Designing a nanobody against YoeB

The site on YoeB, a putative bacterial mRNA interferase, mixes nonpolar side chains with charged ones across helices and strands. A binder has to cover the greasy parts while leaving the charges either paired or in water.

Target sequence: MEIVLLEQARRDRDYWKRTGNKQIMRRISALLADIVEHPFTGIGKPEPLKGPLQGKWSRRIDKEHRLVYSVANGMIYVYVFSLRFHYAR

Starting nanobody: QVQLVESGGGLVQPGGSLRLSCAASGFIFGNSAINWVRQPPGKGLEWVSGINIALDFTTYADSVEGRFTIIRDNDKKMVYLQMTSLKTEDTAVYYCARYVSRGGRLGLGHEGQGTQVTVSS

The predicted pose of the binder on its target:
Amino acid sequence: MEIVLLEQARRDRDYWKRTGNKQIMRRISALLADIVEHPFTGIGKPEPLKGPLQGKWSRRIDKEHRLVYSVANGMIYVYVFSLRFHYAR
Amino acid sequence: QVQLVESGGGLVQPGGSLRLSCAASGFIFGNSAINWVRQPPGKGLEWVSGINIALDFTTYADSVEGRFTIIRDNDKKMVYLQMTSLKTEDTAVYYCARYVSRGGRLGLGHEGQGTQVTVSS
């Protein structure tokens, strides 16, 4: 499957790279690799999302942050690497 | 079929340089997280360096940071490990590896036979 980083995911990537937080970047790297191998199972407690986010999935980066993605047409669309404000959706 | 083929090892003196190559095939290179791991004589595997190509993100073990550089060539589907200021403790078989799932767990799996690097004092 091919990975597509959507606009917000690209901004989130650049943010985490700028902070120099190698631990979070390594976690994101491992989660993406795991999603490519098995999109709906594996590390980070994969969960299908509901309501307005139905059809999307999440993986846990840490206590506060999530990787949100969907799978369609042989593609993995990555929406965000950070959901710091879990109340603004 | 997934293949990672290492080459470029050899005998070098301390302080020398060497570039290892990893030829990748059988998977989407642009999605890959490719790593170099090494096995010193009589010891277990030690992670050396990694690159996540989709993120354009590189990492290094403390013991090699500043001396080794991981490099990618998307067109040739190659990853290199440029080693400089080599030390005798860098003597090992070097493997390139990618993340693989086995039994529902993600781990680093090396597919090739590796390439021997020997740094003689």

All structures and binding outcomes here are computed, not measured. Numbering is sequential along each chain and follows no antibody scheme. Each round makes replacements in the working design, the best binder so far.

1. Q: I28T, A33L and N52Y would impair target recognition. True? A: True, predicted recognition is impaired. Binder Asn52 originally hydrogen-bonds to target Ser29, while the other two positions only graze the target. The variant has no reliable pose, so the cause is unclear.

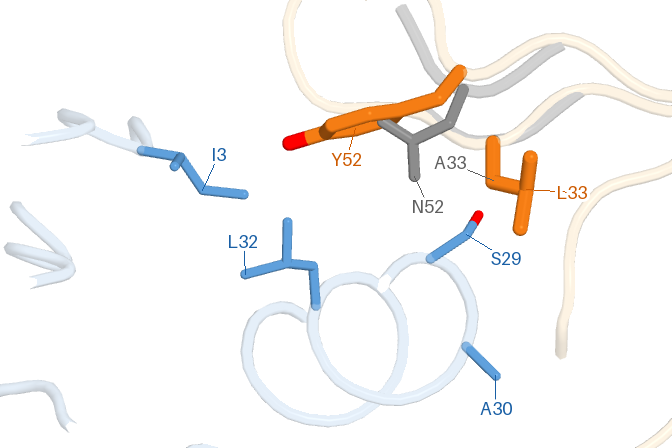
N52Y and A33L, overlaid on the earlier pose near target Ser29 and Leu32, with old side chains gray, new ones orange and target residues blue. Only one of the repeated predictions is pictured each time, with dashes for its possible hydrogen bonds; the text goes by what most predictions agree on, which may be fewer bonds.

2. Q: True or false: A33T, L55Y and L106H loosen binding. A: True, modelled binding is weaker, with no dependable pose. Both binder leucines cover largely nonpolar patches, Leu55 reaching target Leu5, Leu32 and Phe81. More polar rings may fit poorly, but no replacement is isolated.

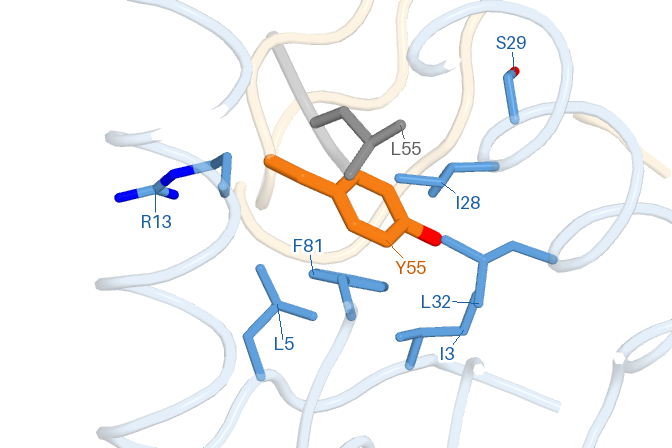
L55Y beside target Leu5, Leu32 and Phe81.

3. Q: What is the binding outcome of S32L? A: A predicted improvement, and S32L is kept. Neither side chain steadily touches the target, but binder Asn31 gains contact with target Val36, and binder Asp56 forms a salt bridge with target Lys17. The effect may be indirect, through loop shape.

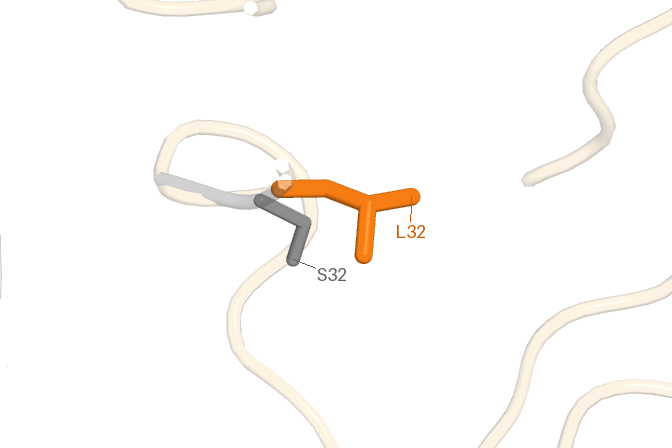
S32L, with no target residue close enough to draw.

4. Q: N31W, A54W and S101V would impair recognition. True? A: True, and severely so in the prediction, which finds no credible pose. Binder Asn31 hydrogen-bonds to the backbone of target Met1 and Ile3, and binder Ala54 rests against that isoleucine. Two tryptophans might crowd this spot, though S101V could contribute.

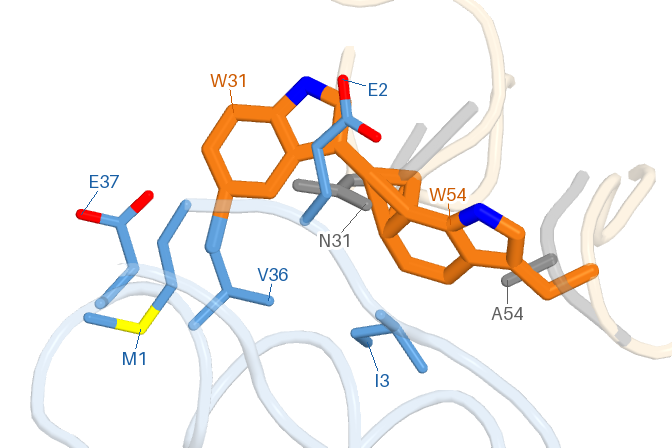
N31W and A54W near target Met1, Ile3 and Val36.

5. Q: True or false: G30R, N52Y and G107E loosen binding. A: False; predicted binding is much tighter, and all three are kept. Binder Arg30 hydrogen-bonds to the backbone of target Ile3, which binder Asn31 and Ala54 release. Binder Tyr52 trades a hydrogen bond for broader packing on target Ile3, Ser29, Leu32 and Ala33. Binder Glu107 makes no steady contact. This round alone cannot divide the credit.

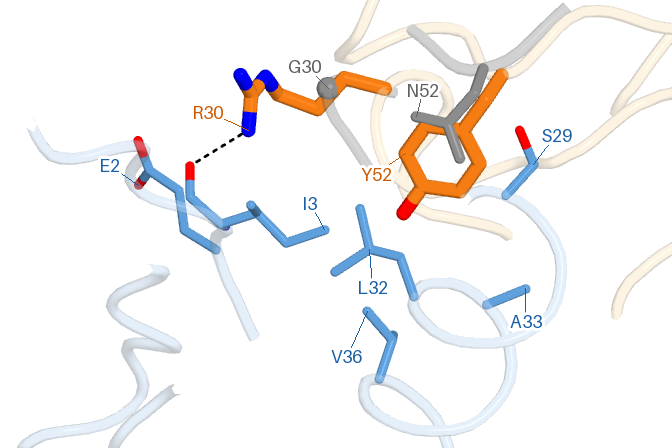
N52Y and G30R with target Ile3, Ser29, Leu32 and Ala33.

6. Q: What do I28T, R30G and A33L do to binding? A: A large predicted reduction, without a trustworthy pose. Removing binder Arg30 removes its bond to the target backbone, a plausible but unisolated cause.

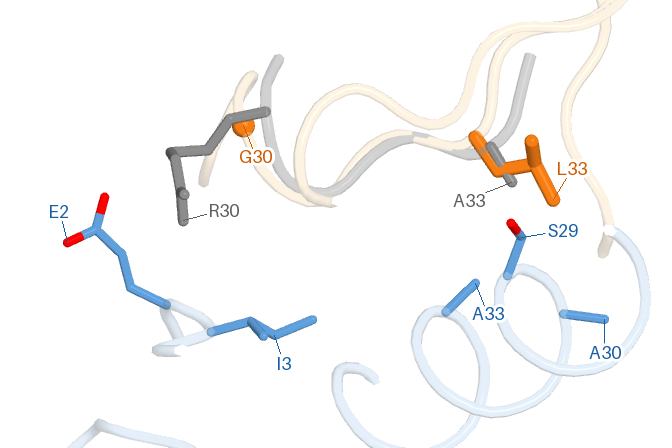
A33L and R30G near target Ile3, Ser29 and Ala33.

7. Q: A54L would impair recognition. True? A: True, computed recognition suffers greatly. Binder Ala54 has no steady contact to lose, and the variant cannot be placed reliably, so contacts do not explain this result.

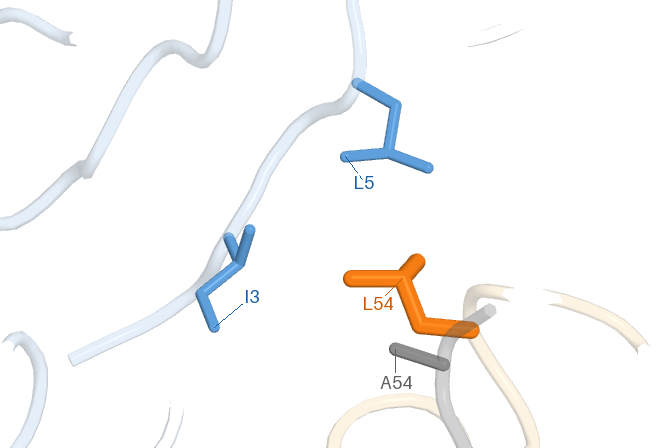
A54L beside target Ile3 and Leu5.

8. Q: True or false: the T59W variant binds less tightly. A: True, far less tightly in the model, with no settled pose. Binder Thr59 nestles against target Lys22, Met25 and Arg26, where there is probably no room for an indole ring.

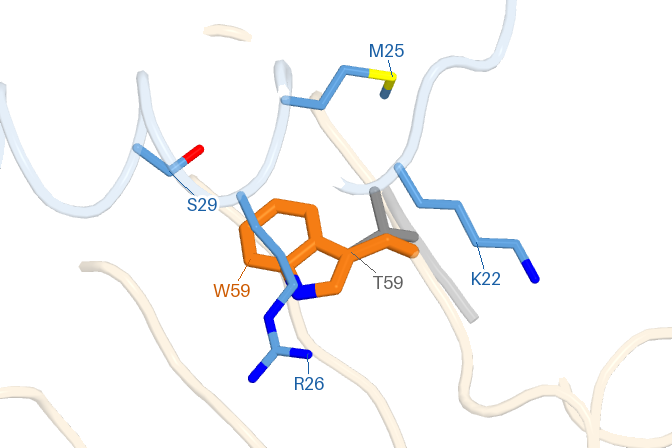
T59W facing target Lys22, Met25 and Arg26.

9. Q: What is the binding outcome of Y52R? A: A predicted reduction. The arginine hydrogen-bonds to target Ser29 and still touches target Leu32, but lacks the tyrosine's contacts with target Ile3 and Ala33. Added hydrogen bonds apparently cannot replace a flat ring's packing.

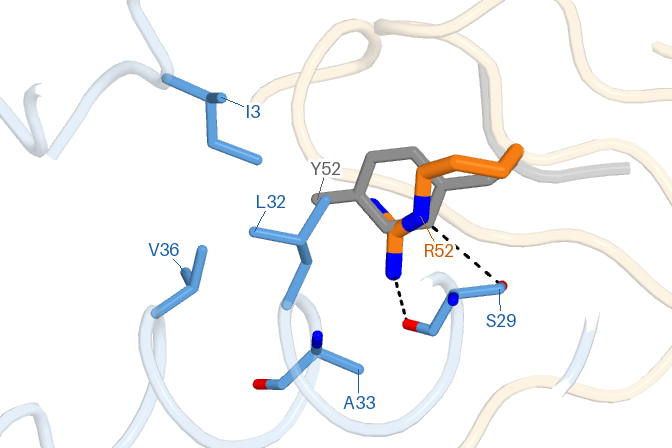
Y52R near target Ser29, Leu32 and Ala33.

10. Q: Y52N would impair recognition. True? A: True, predicted recognition falls sharply. Asparagine reaches only target Ser29, and the salt bridge from binder Asp56 to target Lys17 disappears. This reversal isolates binder Tyr52 as an important part of the working design.

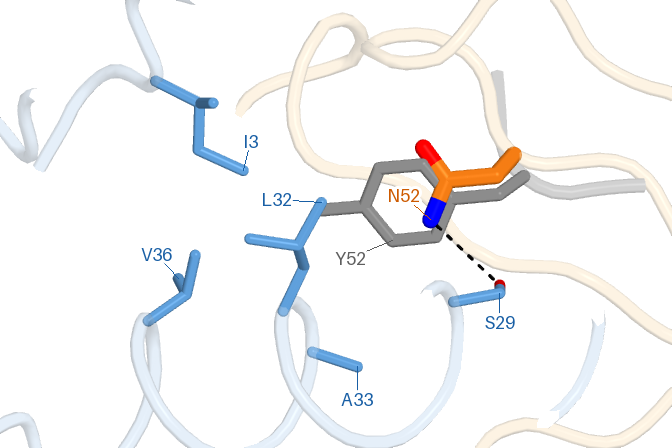
Y52N near target Ser29, Leu32 and Ala33.

11. Q: True or false: N31I, F57V and Y99I loosen binding. A: True, expected binding is far weaker, and the pose is uncertain. Binder Phe57 spans target Arg13, Lys17, Met25 and Ile28, probably too wide a patch for valine. Binder Asn31 and Tyr99 also touch the target, so the blame may be shared.

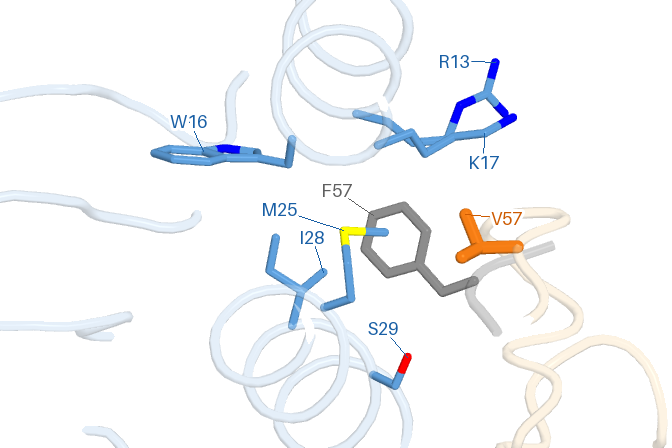
F57V among target Arg13, Lys17, Met25 and Ile28.

12. Q: What do I28T, A54L and T58I do to binding? A: A predicted improvement, and all three are kept. Binder Leu54 now lies against target Ile3 and Leu5, a good nonpolar match, and binder Arg30 gains a salt bridge with target Glu2. Binder Thr28 and Ile58 make little or no contact. Since A54L alone fares badly in round 7, one or both companions may help the leucine fit.

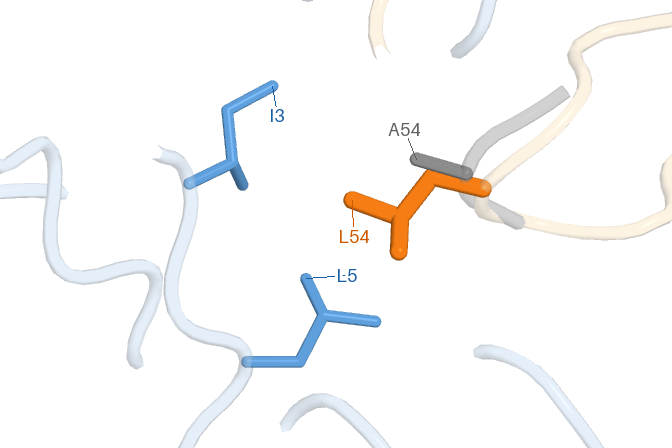
A54L beside target Ile3 and Leu5.

13. Q: A33N, L55Y and F57W would impair recognition. True? A: True, modelled recognition is badly impaired, with no convincing pose. Binder Leu55 and Phe57 cover adjoining patches that meet at target Arg13. Enlarging both may overfill them, though A33N is not excluded.

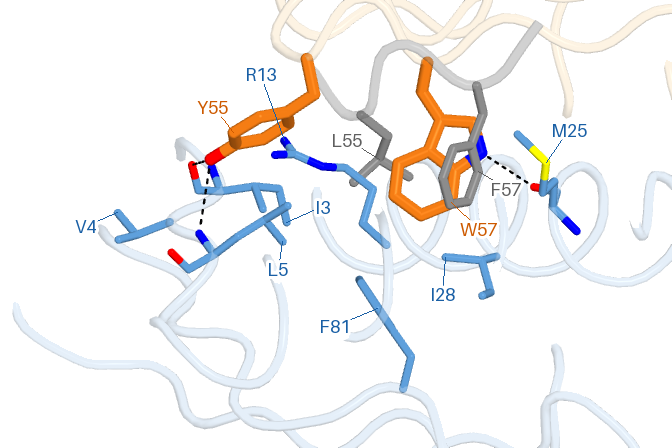
F57W and L55Y near target Leu5, Arg13, Met25 and Phe81.

14. Q: True or false: the T59E variant binds less tightly. A: True, predicted binding is much weaker. Glutamate forms a salt bridge with target Arg26 but gives up contact with target Lys22 and Met25, and binder Arg30 loses its bond to the target backbone. Together with round 8, this suggests that compact fit matters more here than complementary charge.

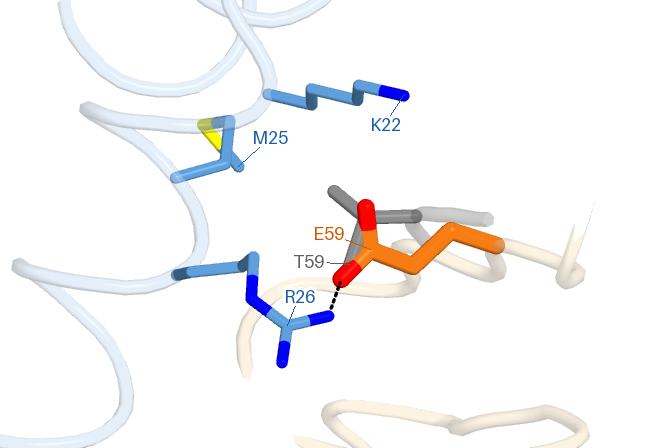
T59E facing target Lys22, Met25 and Arg26.

15. Q: What is the binding outcome of Y52F? A: No meaningful predicted shift, so tyrosine stays. Phenylalanine covers the same target residues, Ser29, Leu32 and Ala33, suggesting that the ring matters and the hydroxyl adds little.

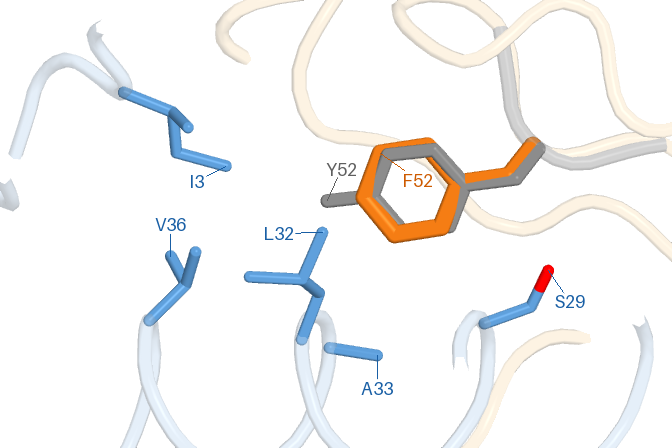
Y52F near target Ser29, Leu32 and Ala33.

16. Q: R30G, Y52N and I58T would impair recognition. True? A: True, predicted recognition drops steeply, leaving no reliable pose. The binder loses both the arginine that holds target Glu2 and Ile3 and the ring at position 52. Round 10 suggests that losing the ring alone is costly.

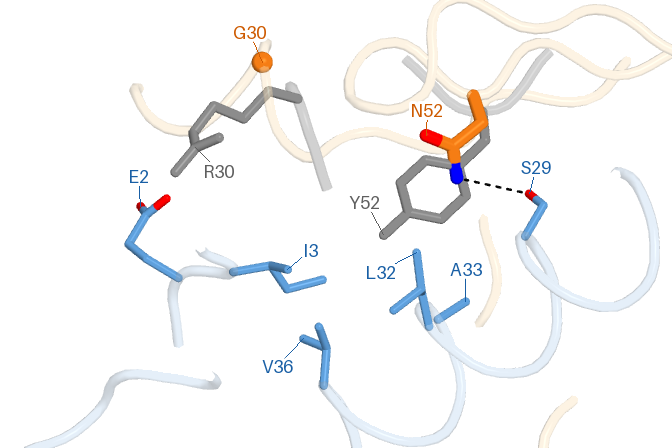
Y52N and R30G with target Glu2, Ile3, Ser29 and Leu32.

17. Q: True or false: Y52D, Y99I and L106N loosen binding. A: True, computed binding is far weaker. Binder Asp52 reaches only target Ser29, while binder Ile99 and Asn106 reach only target Ala30. Lost packing against target Leu32, Ala33 and Ile43 probably outweighs the new hydrogen bonds, though the three effects cannot be separated.

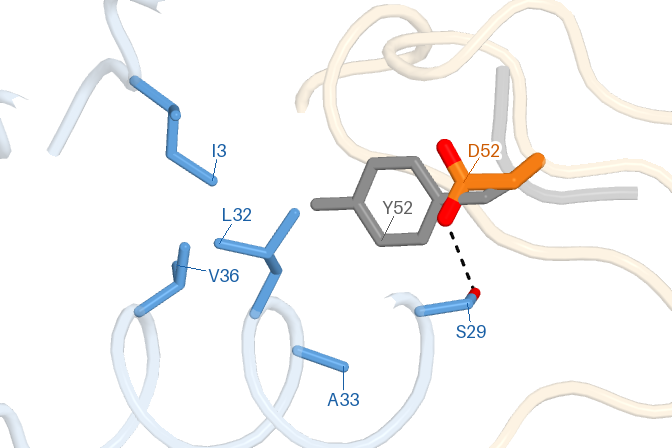
Y52D near target Ser29, Leu32 and Ala33.

The best design is the one from round 12, which is predicted to bind far better than the start and has a confidently modelled interface. It carries I28T, G30R, S32L, N52Y, A54L, T58I and G107E.

Final sequence: QVQLVESGGGLVQPGGSLRLSCAASGFTFRNLAINWVRQPPGKGLEWVSGIYILLDFITYADSVEGRFTIIRDNDKKMVYLQMTSLKTEDTAVYYCARYVSRGGRLELGHEGQGTQVTVSS

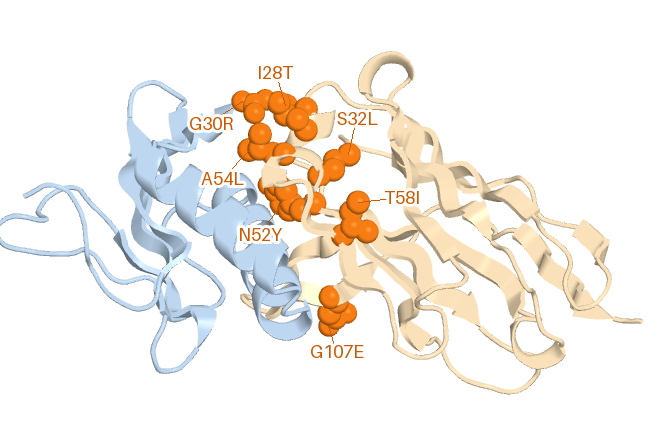
The final complex, with the target pale blue, the binder pale orange and side chains changed from the start as orange spheres.

The predictions favor a binder with a closely packed center and polar links around it. Single replacements give the clearest advice. Binder position 52 does best with an aromatic ring, tyrosine or phenylalanine, over target Ser29, Leu32 and Ala33. Binder position 59 favors compact threonine against target Lys22, Met25 and Arg26.

Grouped replacements support, less directly, keeping binder Leu55, Phe57, Tyr99 and Leu106 for packing, and binder Arg30 and Asn31 for bonds to the target's first few residues. In the final model, binder Asp56 pairs with target Lys17, and binder Asp62 and Glu65 with target Lys22, though none of these is varied. Binder Leu32 appears to help indirectly, while Leu54 is favored only alongside its companion replacements.

The predictions argue against asparagine or arginine at binder position 52, tryptophan or glutamate at 59 and, more tentatively, tyrosine at 55. At 52 and 59, an extra hydrogen bond or salt bridge does not appear to repay lost packing.